# Side-chain preferences of a helical minibinder against DnaK suppressor protein

## The starting complex

The starting design is a 63-residue minibinder whose two helices, joined by a loop rich in serine and aspartate, lie against a largely helical face of the DnaK suppressor protein from Neorickettsia. Every structure and every judgement of binding below comes from computation, not experiment.

Target sequence: MAFFFFYPMSSDDIKNAEYMGERMLAYFHEKLIGLRNAIVNQGKVVKDVLSKCANSYEADDIIMSAQKRNSLLSEIDEALERMEQGVYGYCEETGDEIGFGRLDLEPTARYCVDVQERLDKKNRFLRSPGSVNSEEG

Starting binder: NRIFDLLEAFEQIEIAAERIARRNSDSSSDDDGGDSSSLADLIQKLREDFREFKRIVSSVRSQ

The predicted pose of the binder on its target:
Amino acid sequence: MAFFFFYPMSSDDIKNAEYMGERMLAYFHEKLIGLRNAIVNQGKVVKDVLSKCANSYEADDIIMSAQKRNSLLSEIDEALERMEQGVYGYCEETGDEIGFGRLDLEPTARYCVDVQERLDKKNRFLRSPGSVNSEEG
Amino acid sequence: NRIFDLLEAFEQIEIAAERIARRNSDSSSDDDGGDSSSLADLIQKLREDFREFKRIVSSVRSQ
Repeated sequence: MAFFFFYPMSSDDIKNAEYMGERMLAYFHEKLIGLRNAIVNQGKVVKDVLSKCANSYEADDIIMSAQKRNSLLSEIDEALERMEQGVYGYCEETGDEIGFGRLDLEPTARYCVDVQERLDKKNRFLRSPGSVNSEEG
Repeated sequence: NRIFDLLEAFEQIEIAAERIARRNSDSSSDDDGGDSSSLADLIQKLREDFREFKRIVSSVRSQ
């Protein structure tokens, strides 16, 4: 017999729970599933809208915005996979806790903020490490 | 922020669909002809989806 309890939906109760324990994982799982369902449901409606207005400027705007939405769908599925593997909520580079606050705003995050910022800078700039003592010759 | 990008995408889709519906109304469109879902119904569904998405993202505590 399945027995379903009300979870308090307050984030204050959840952030005091054991980090990535059963309650915290259930909180984020419901959040990710809700986002996933919202994206999938909108996609069905968007498809119908586009069928009524092909070849218009508004249709082009809809298509561009839907592509942004679809890329996030993939990230949501990857976050759900990390939950099944037992590694959700931990930085993939350092193993440190990502943190409830960051995940509450970005539930698909894979890195701590500092690591994410370093990775973003690495992608934008190539910077030669080191001092004036270059041996490149 | 990926979630913020998604919020923007939902909003832009709704805005574009509303513009299409307004344009069809101004041209005295006769789009009552046989479609299973009117554009107005679709826009209502988009608004409901956006409202639900905002609730999920903001982790609304009580109503």

The binder's first helix runs from the target's Glu75, which pairs with binder Arg2, to the target's Glu58, which pairs with binder Arg23. In between, binder Leu6, Phe10 and Ile13 meet a stretch of target that includes Ile39, Val46, Ile62 and Leu72. The connecting loop touches target Lys52, and the second helix returns along target Val49, Val45, Ala38 and Leu35.

Each candidate is compared with the reference, the best design up to that point, which is initially the starting design. Edits always refer to binder positions.

## The first helix and its partners

Arg2Lys is predicted to make the binder bind the target better. Lysine keeps the arginine's hydrogen bond to target Ser71 and its salt bridge and packing with Glu75. Elsewhere, binder Ile3 gains contact with target Leu72, and binder Phe53 with target Ile39, so the smaller charged group may let both helices settle more closely. This candidate becomes the reference.

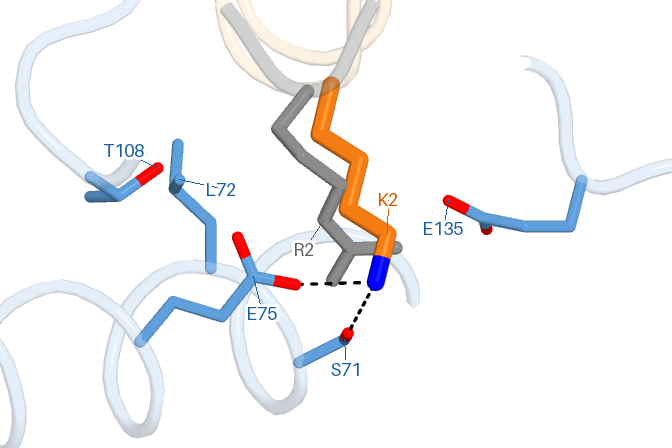
Arg2Lys near target Ser71, Leu72 and Glu75, with the old side chain gray, the new one orange and target residues blue. Each close-up shows one of several predicted models, with close polar atoms joined by dashes; the text follows the consensus of the predictions, so the two can differ.

With Ile3Tyr, Phe10Leu, Ala17Phe and Ile56Trp in place, the binder is predicted to underperform the reference by a wide margin. No reliable placement emerges. In the reference, Ile3 rests on target Leu72 and Pro107, Phe10 on Ile39 and Gln42, and Ile56 on Lys31, Gly34 and Leu35, while Ala17 grazes Val49 and Ile62. The new rings may crowd the interface as leucine leaves a gap, but the effects cannot be separated.

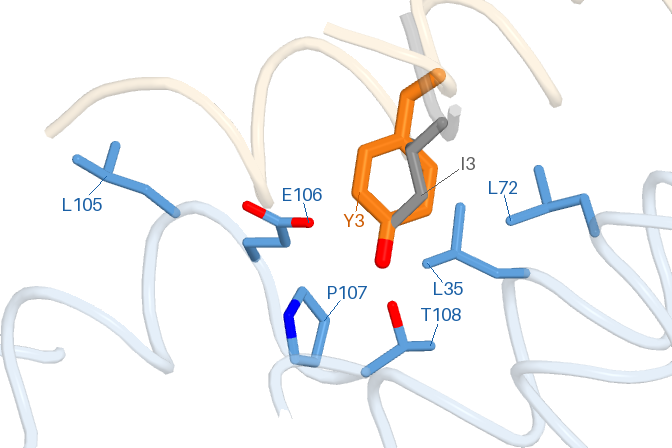
Ile3Tyr near target Leu72, Glu106 and Pro107.

The Ala16Ile candidate is computed to be strongly detrimental. Alanine packs against target Ile62, whereas the isoleucine variant has no dependable bound arrangement. The helices probably approach so closely here that a methyl group fits and a branched side chain does not. Ala16 stays.

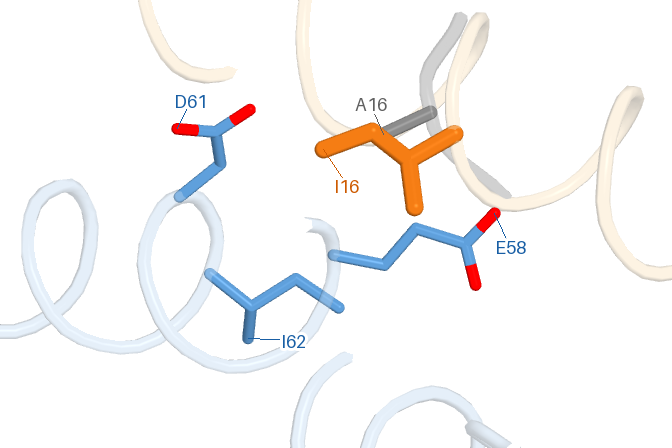
Ala16Ile beside target Glu58, Asp61 and Ile62.

The combination of Asp5Pro, Leu6Phe, Ala9Pro and Val57Leu has an unfavorable predicted effect on binding. The modelled docking becomes uncertain. Previously, Leu6 met target Ile39, Lys68, Arg69 and Leu72, Ala9 met Ser65 and Lys68, and Asp5 and Val57 made only glancing contact. Proline cannot donate a backbone hydrogen bond, so disruption of the first helix is a plausible, though unisolated, cause.

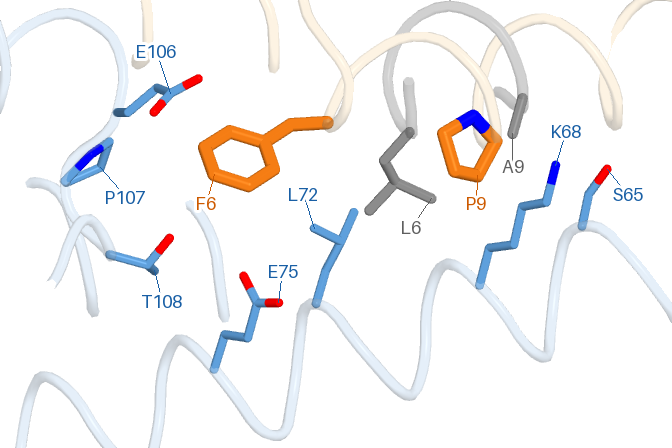
Leu6Phe and Ala9Pro near target Ser65, Lys68 and Leu72.

## Around target Lys52

Given Asp35Glu, the variant is expected to roughly equal the reference in binding. Both acids only brush target Lys52, and binder Asn1 picks up a distant contact with target Glu106. Extending the same charge from a probably mobile loop seems to offer little, and the edit is not kept.

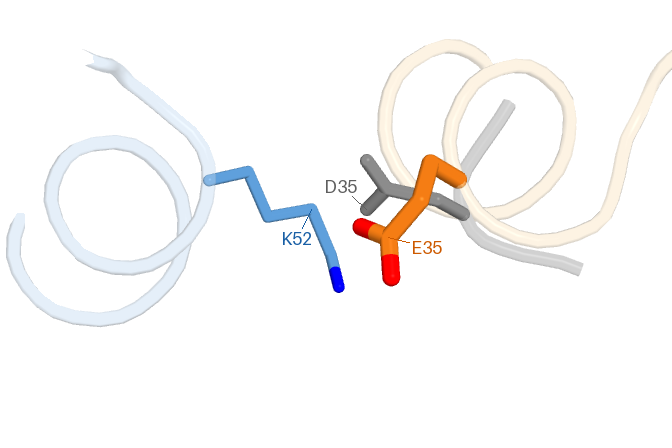
Asp35Glu beside target Lys52.

Leu39Met is predicted to leave binding much as it is. Leucine packs on target Val49, while methionine lies against Lys52 instead, and binder Ser38 loses its hydrogen bond to that lysine. One hydrophobic contact apparently substitutes for another, and the reference keeps its leucine.

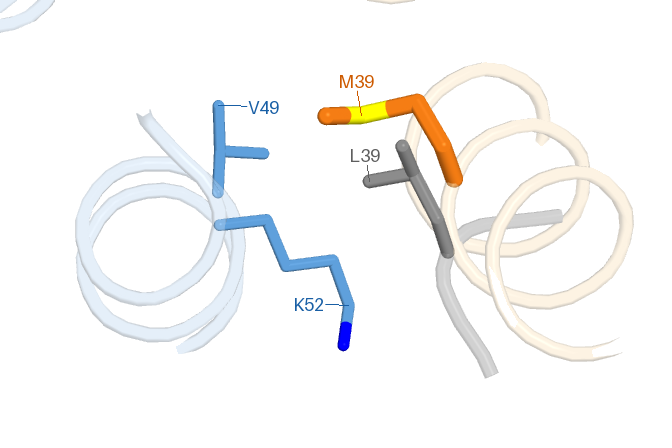
Leu39Met with target Val49 and Lys52.

## Around target Leu72

Lys2Gly makes the binder bind worse in the prediction. Glycine gives up the hydrogen bond to target Ser71 and the salt bridge to Glu75, and the contacts of binder Ile3 with target Leu72 and binder Phe53 with target Ile39 disappear too. Glycine also favors helices poorly, so the loss may reflect a loosened helix end as well as the missing side chain.

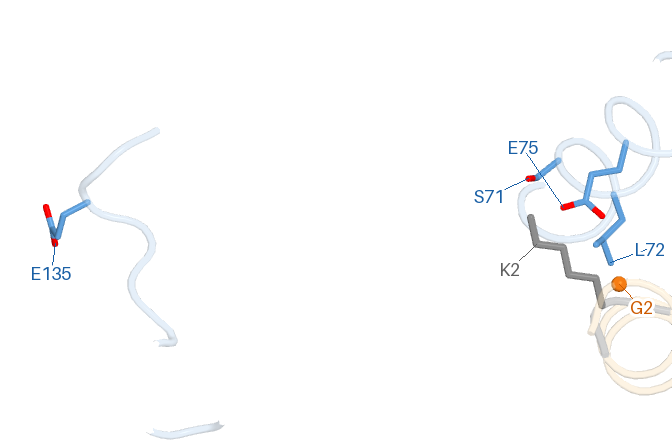
Lys2Gly near target Ser71, Leu72 and Glu75.

With Leu6Ala in place, the binder appears in the model to outbind the reference. Leucine touched target Ile39, Lys68, Arg69 and Leu72, and alanine retains only Leu72. However, binder Phe10 now packs on target Arg69, and binder Asp49 on target Asn41. The leucine may have been propping the surfaces apart, despite its many contacts. The new reference carries Lys2 and Ala6.

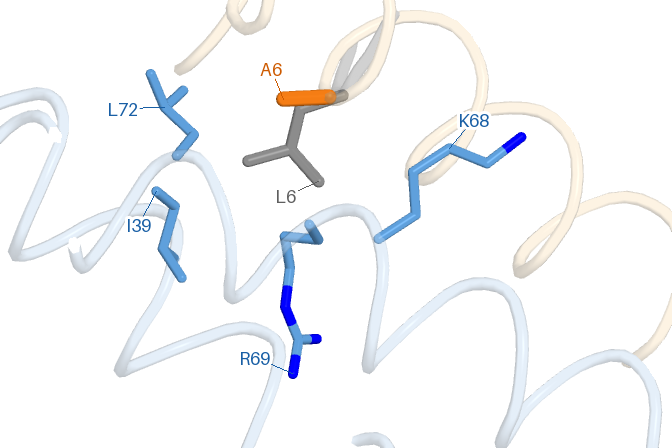
Leu6Ala among target Ile39, Lys68, Arg69 and Leu72.

## The second helix and its tail

The Asp49Ala candidate is computed to be inconsequential for binding. Aspartate lies against target Asn41 and Gln42, and alanine keeps only Gln42. Neither the charge nor the recently acquired Asn41 contact seems to matter much, and the reference is unchanged.

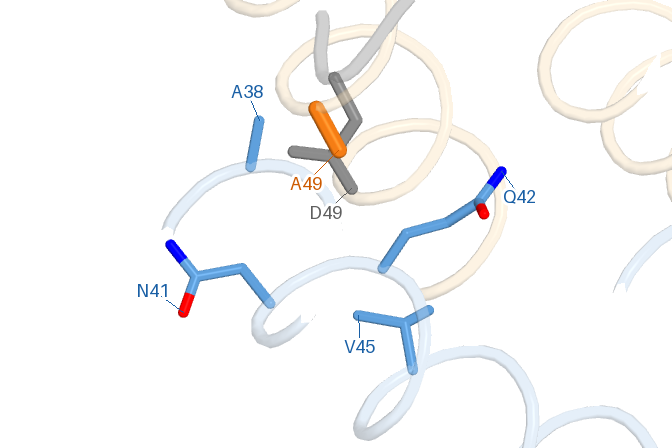
Asp49Ala near target Asn41, Gln42 and Val45.

The predicted effect of Ser59Asn on binding is neutral. Serine forms hydrogen bonds with target Lys31 and Asp104, whereas asparagine bonds to Tyr27. Such exposed interactions compete with water, which may explain why exchanging partners changes little. Serine remains for the next candidate.

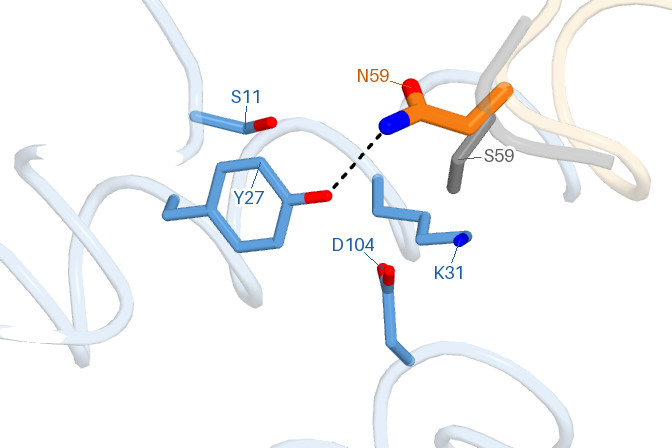
Ser59Asn near target Tyr27, Lys31 and Asp104.

## The central hydrophobic face and its margins

Given Lys2Tyr, Phe10Thr, Ile13Asn and Leu42His, the variant is expected to fall far short of the reference in binding. The model cannot place it with confidence. Lys2 had bonded to target Ser71, while Phe10 covered Ala38, Ile39, Gln42 and Arg69, Ile13 covered Val46, Ile62, Ser65 and Ala66, and Leu42 covered Val45, Asp48, Val49 and Lys52. Polar replacements at these packing positions would likely be costly to bury, although no single edit can be blamed.

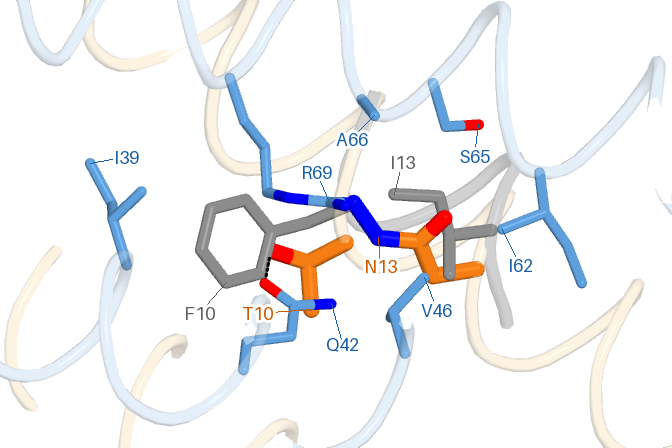
Ile13Asn and Phe10Thr near target Ile39, Gln42, Val46 and Ile62.

Asp5Glu leaves predicted binding essentially as it is. Aspartate has no consistent target partner, and the longer glutamate just reaches target Ser71, while binder Lys2 loses its hydrogen bond to that serine. Position 5 seems peripheral, and the edit is set aside.

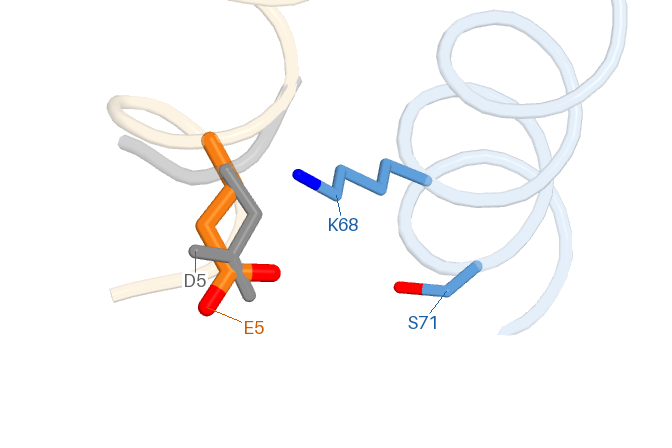
Asp5Glu near target Lys68 and Ser71.

Together, Phe10Val, Asp49Ala, Ile56Ala and Val57Ala are predicted to make the binder bind far worse. Of their former target partners, Val10 and Ala49 keep only Gln42, Ala56 keeps only Leu35, and Ala57 scarcely reaches Leu35. Binder Ala9 gains target Lys68, while binder Lys2 loses packing on target Ser71. Asp49Ala was neutral alone, which points toward the other truncations. The lost ring over target Ile39 is a reasonable suspect, but is not tested separately here.

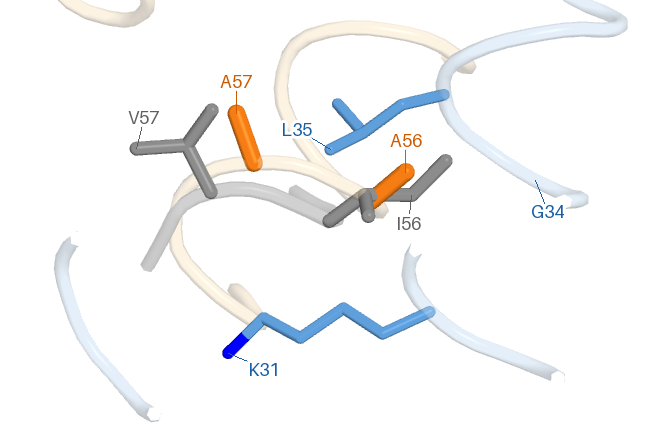
Ile56Ala and Val57Ala near target Lys31, Gly34 and Leu35.

With Leu39Met, Leu46Met, Asp49Glu and Phe53His in place, the binder is modelled as greatly underperforming the reference. Its position on the target is unresolved. In the reference, Leu39 meets target Val49, Leu46 meets Val45, Asp49 meets Asn41 and Gln42, and Phe53 sits among Leu35, Ala38, Ile39 and Leu72. A polar histidine seems ill suited to that last, wholly nonpolar site, though the accompanying edits may contribute.

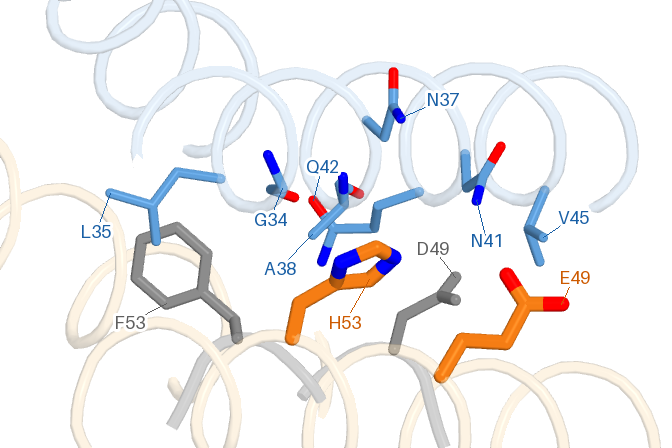
Phe53His and Asp49Glu, laid onto the earlier design's pose, near target Leu35, Ala38, Asn41 and Gln42.

The Ala9Ile candidate is computed to be detrimental. Isoleucine keeps alanine's contacts with target Ser65 and Arg69 and adds Lys68. However, binder Lys2 loses its hydrogen bond to target Ser71, and binder Ala6 leaves target Leu72. The added bulk probably lifts the start of the helix away, and Ala9 is retained.

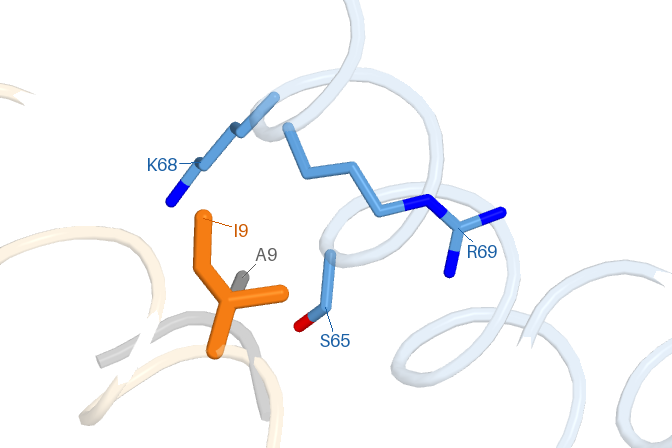
Ala9Ile against target Ser65, Lys68 and Arg69.

Arg61Thr has a neutral predicted effect on binding. Arginine, in the binder's tail, forms a hydrogen bond to target Ser11, and threonine finds no lasting partner. That outlying bond appears dispensable, but removing it brings no advantage, so the reference stands.

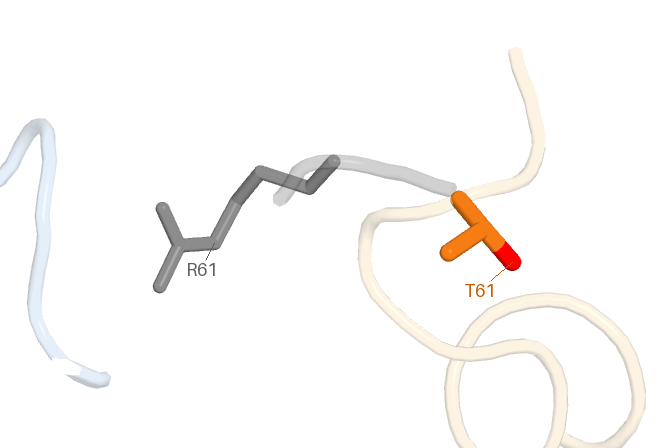
Arg61Thr, with the old binder laid onto the new pose and no target residue close enough to be drawn.

Given Phe10Trp, the variant is expected to fall well below the reference in binding. Tryptophan still meets target Ala38, Ile39 and Gln42 but loses Arg69, while binder Ala9 gains target Lys68. This modest rearrangement does not fully explain so large a loss. Since candidates with leucine, threonine or valine here also fared badly, albeit alongside other edits, the site may be closely matched to phenylalanine's size and shape.

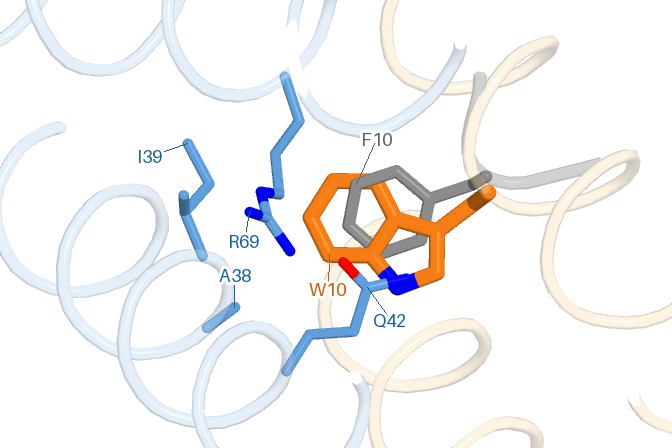
Phe10Trp among target Ala38, Ile39, Gln42 and Arg69.

## The ends of the helices

Lys2Asn is predicted to leave binding about as it is. Lysine bonds to target Ser71 and packs on Ser71, Leu72 and Glu75, whereas asparagine only skims Leu72 and Glu106. With Ala6 present, those lysine contacts are apparently not essential. The earlier glycine penalty may therefore owe something to backbone flexibility, or to the Leu6 background. Lys2 is kept.

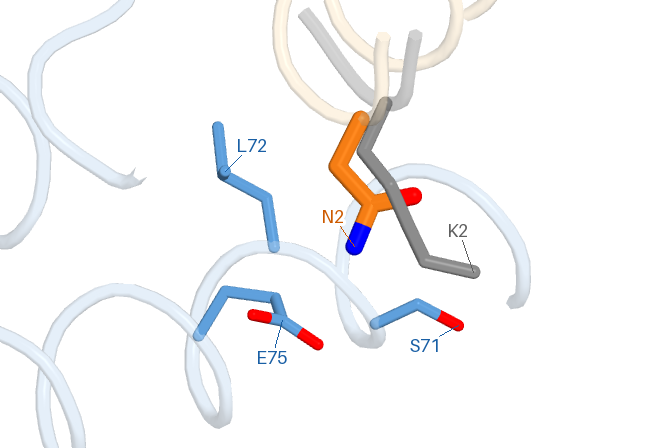
Lys2Asn near target Ser71, Leu72 and Glu75.

Asn1Ser, Ile20Tyr, Ile56Ala and Ser59Gly together are predicted to make the binder bind better. Ser1 turns a faint contact with target Glu106 into a hydrogen bond. Tyr20 preserves isoleucine's packing on target Cys53 and Glu58, extends it to Lys52 and Ser56, and bonds to the Lys52 backbone, as suits a ring tipped with a hydroxyl. Ala56 keeps target Gly34 and Leu35 but releases Lys31. Gly59 gives up serine's bonds to target Lys31 and Asp104, while the backbone of binder Val57 gains one to Lys31.

Tyrosine is an appealing explanation, but the gain belongs to the set, and all four edits are carried forward. Ile56Ala, earlier part of a large loss, is evidently tolerable in this company.

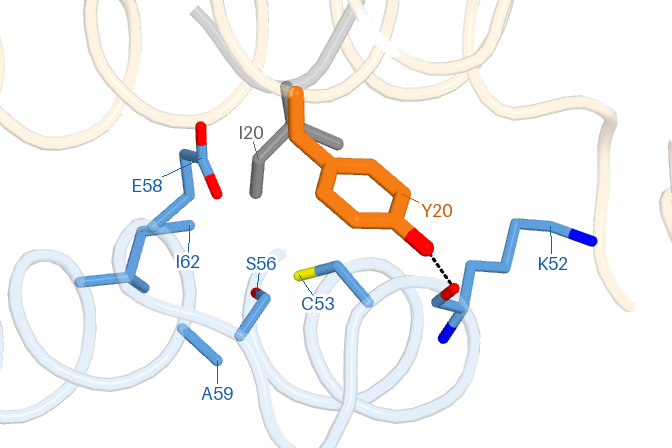
Ile20Tyr near target Lys52, Cys53, Ser56 and Glu58.

## What the target favors

This last candidate is the best overall, with a confidently modelled interface and far better predicted binding than the start. It carries Asn1Ser, Arg2Lys, Leu6Ala, Ile20Tyr, Ile56Ala and Ser59Gly.

Final binder: SKIFDALEAFEQIEIAAERYARRNSDSSSDDDGGDSSSLADLIQKLREDFREFKRAVSGVRSQ

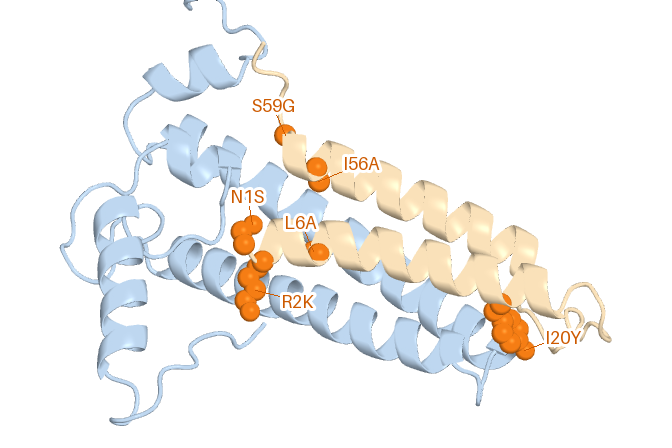
The final complex, with the target pale blue, the binder pale orange and side chains that differ from the start shown as orange spheres.

The predictions favor a hydrophobic center shared between the binder's helices. Phe10 lies on target Ile39, Gln42 and Arg69, Ile13 on Val46 and Ile62, Leu42 on Val45 and Val49, and Phe53 on Leu35, Ala38, Ile39 and Leu72. Phenylalanine at position 10 has the most direct support, since the others were altered only in combinations.

Around this center, the predictions favor small side chains where the first helix runs close to the target. Alanine is preferred to leucine at position 6, facing target Leu72, and to isoleucine at positions 9 and 16, facing target Ser65 and Ile62.

At the edges, the favored design places binder Lys2 by target Ser71 and Glu75, although asparagine does about as well, and Tyr20 by target Lys52 and Cys53, with support only as part of a set. Binder Arg23 pairs with target Glu58 but was never varied. Binder positions 5, 35, 39, 49, 59 and 61 are indifferent to the single substitutions tried.

The computed results argue against glycine at position 2, added bulk at positions 6, 9 and 16, and tryptophan at position 10. Less directly, they discourage prolines in the first helix and polar residues in the hydrophobic center.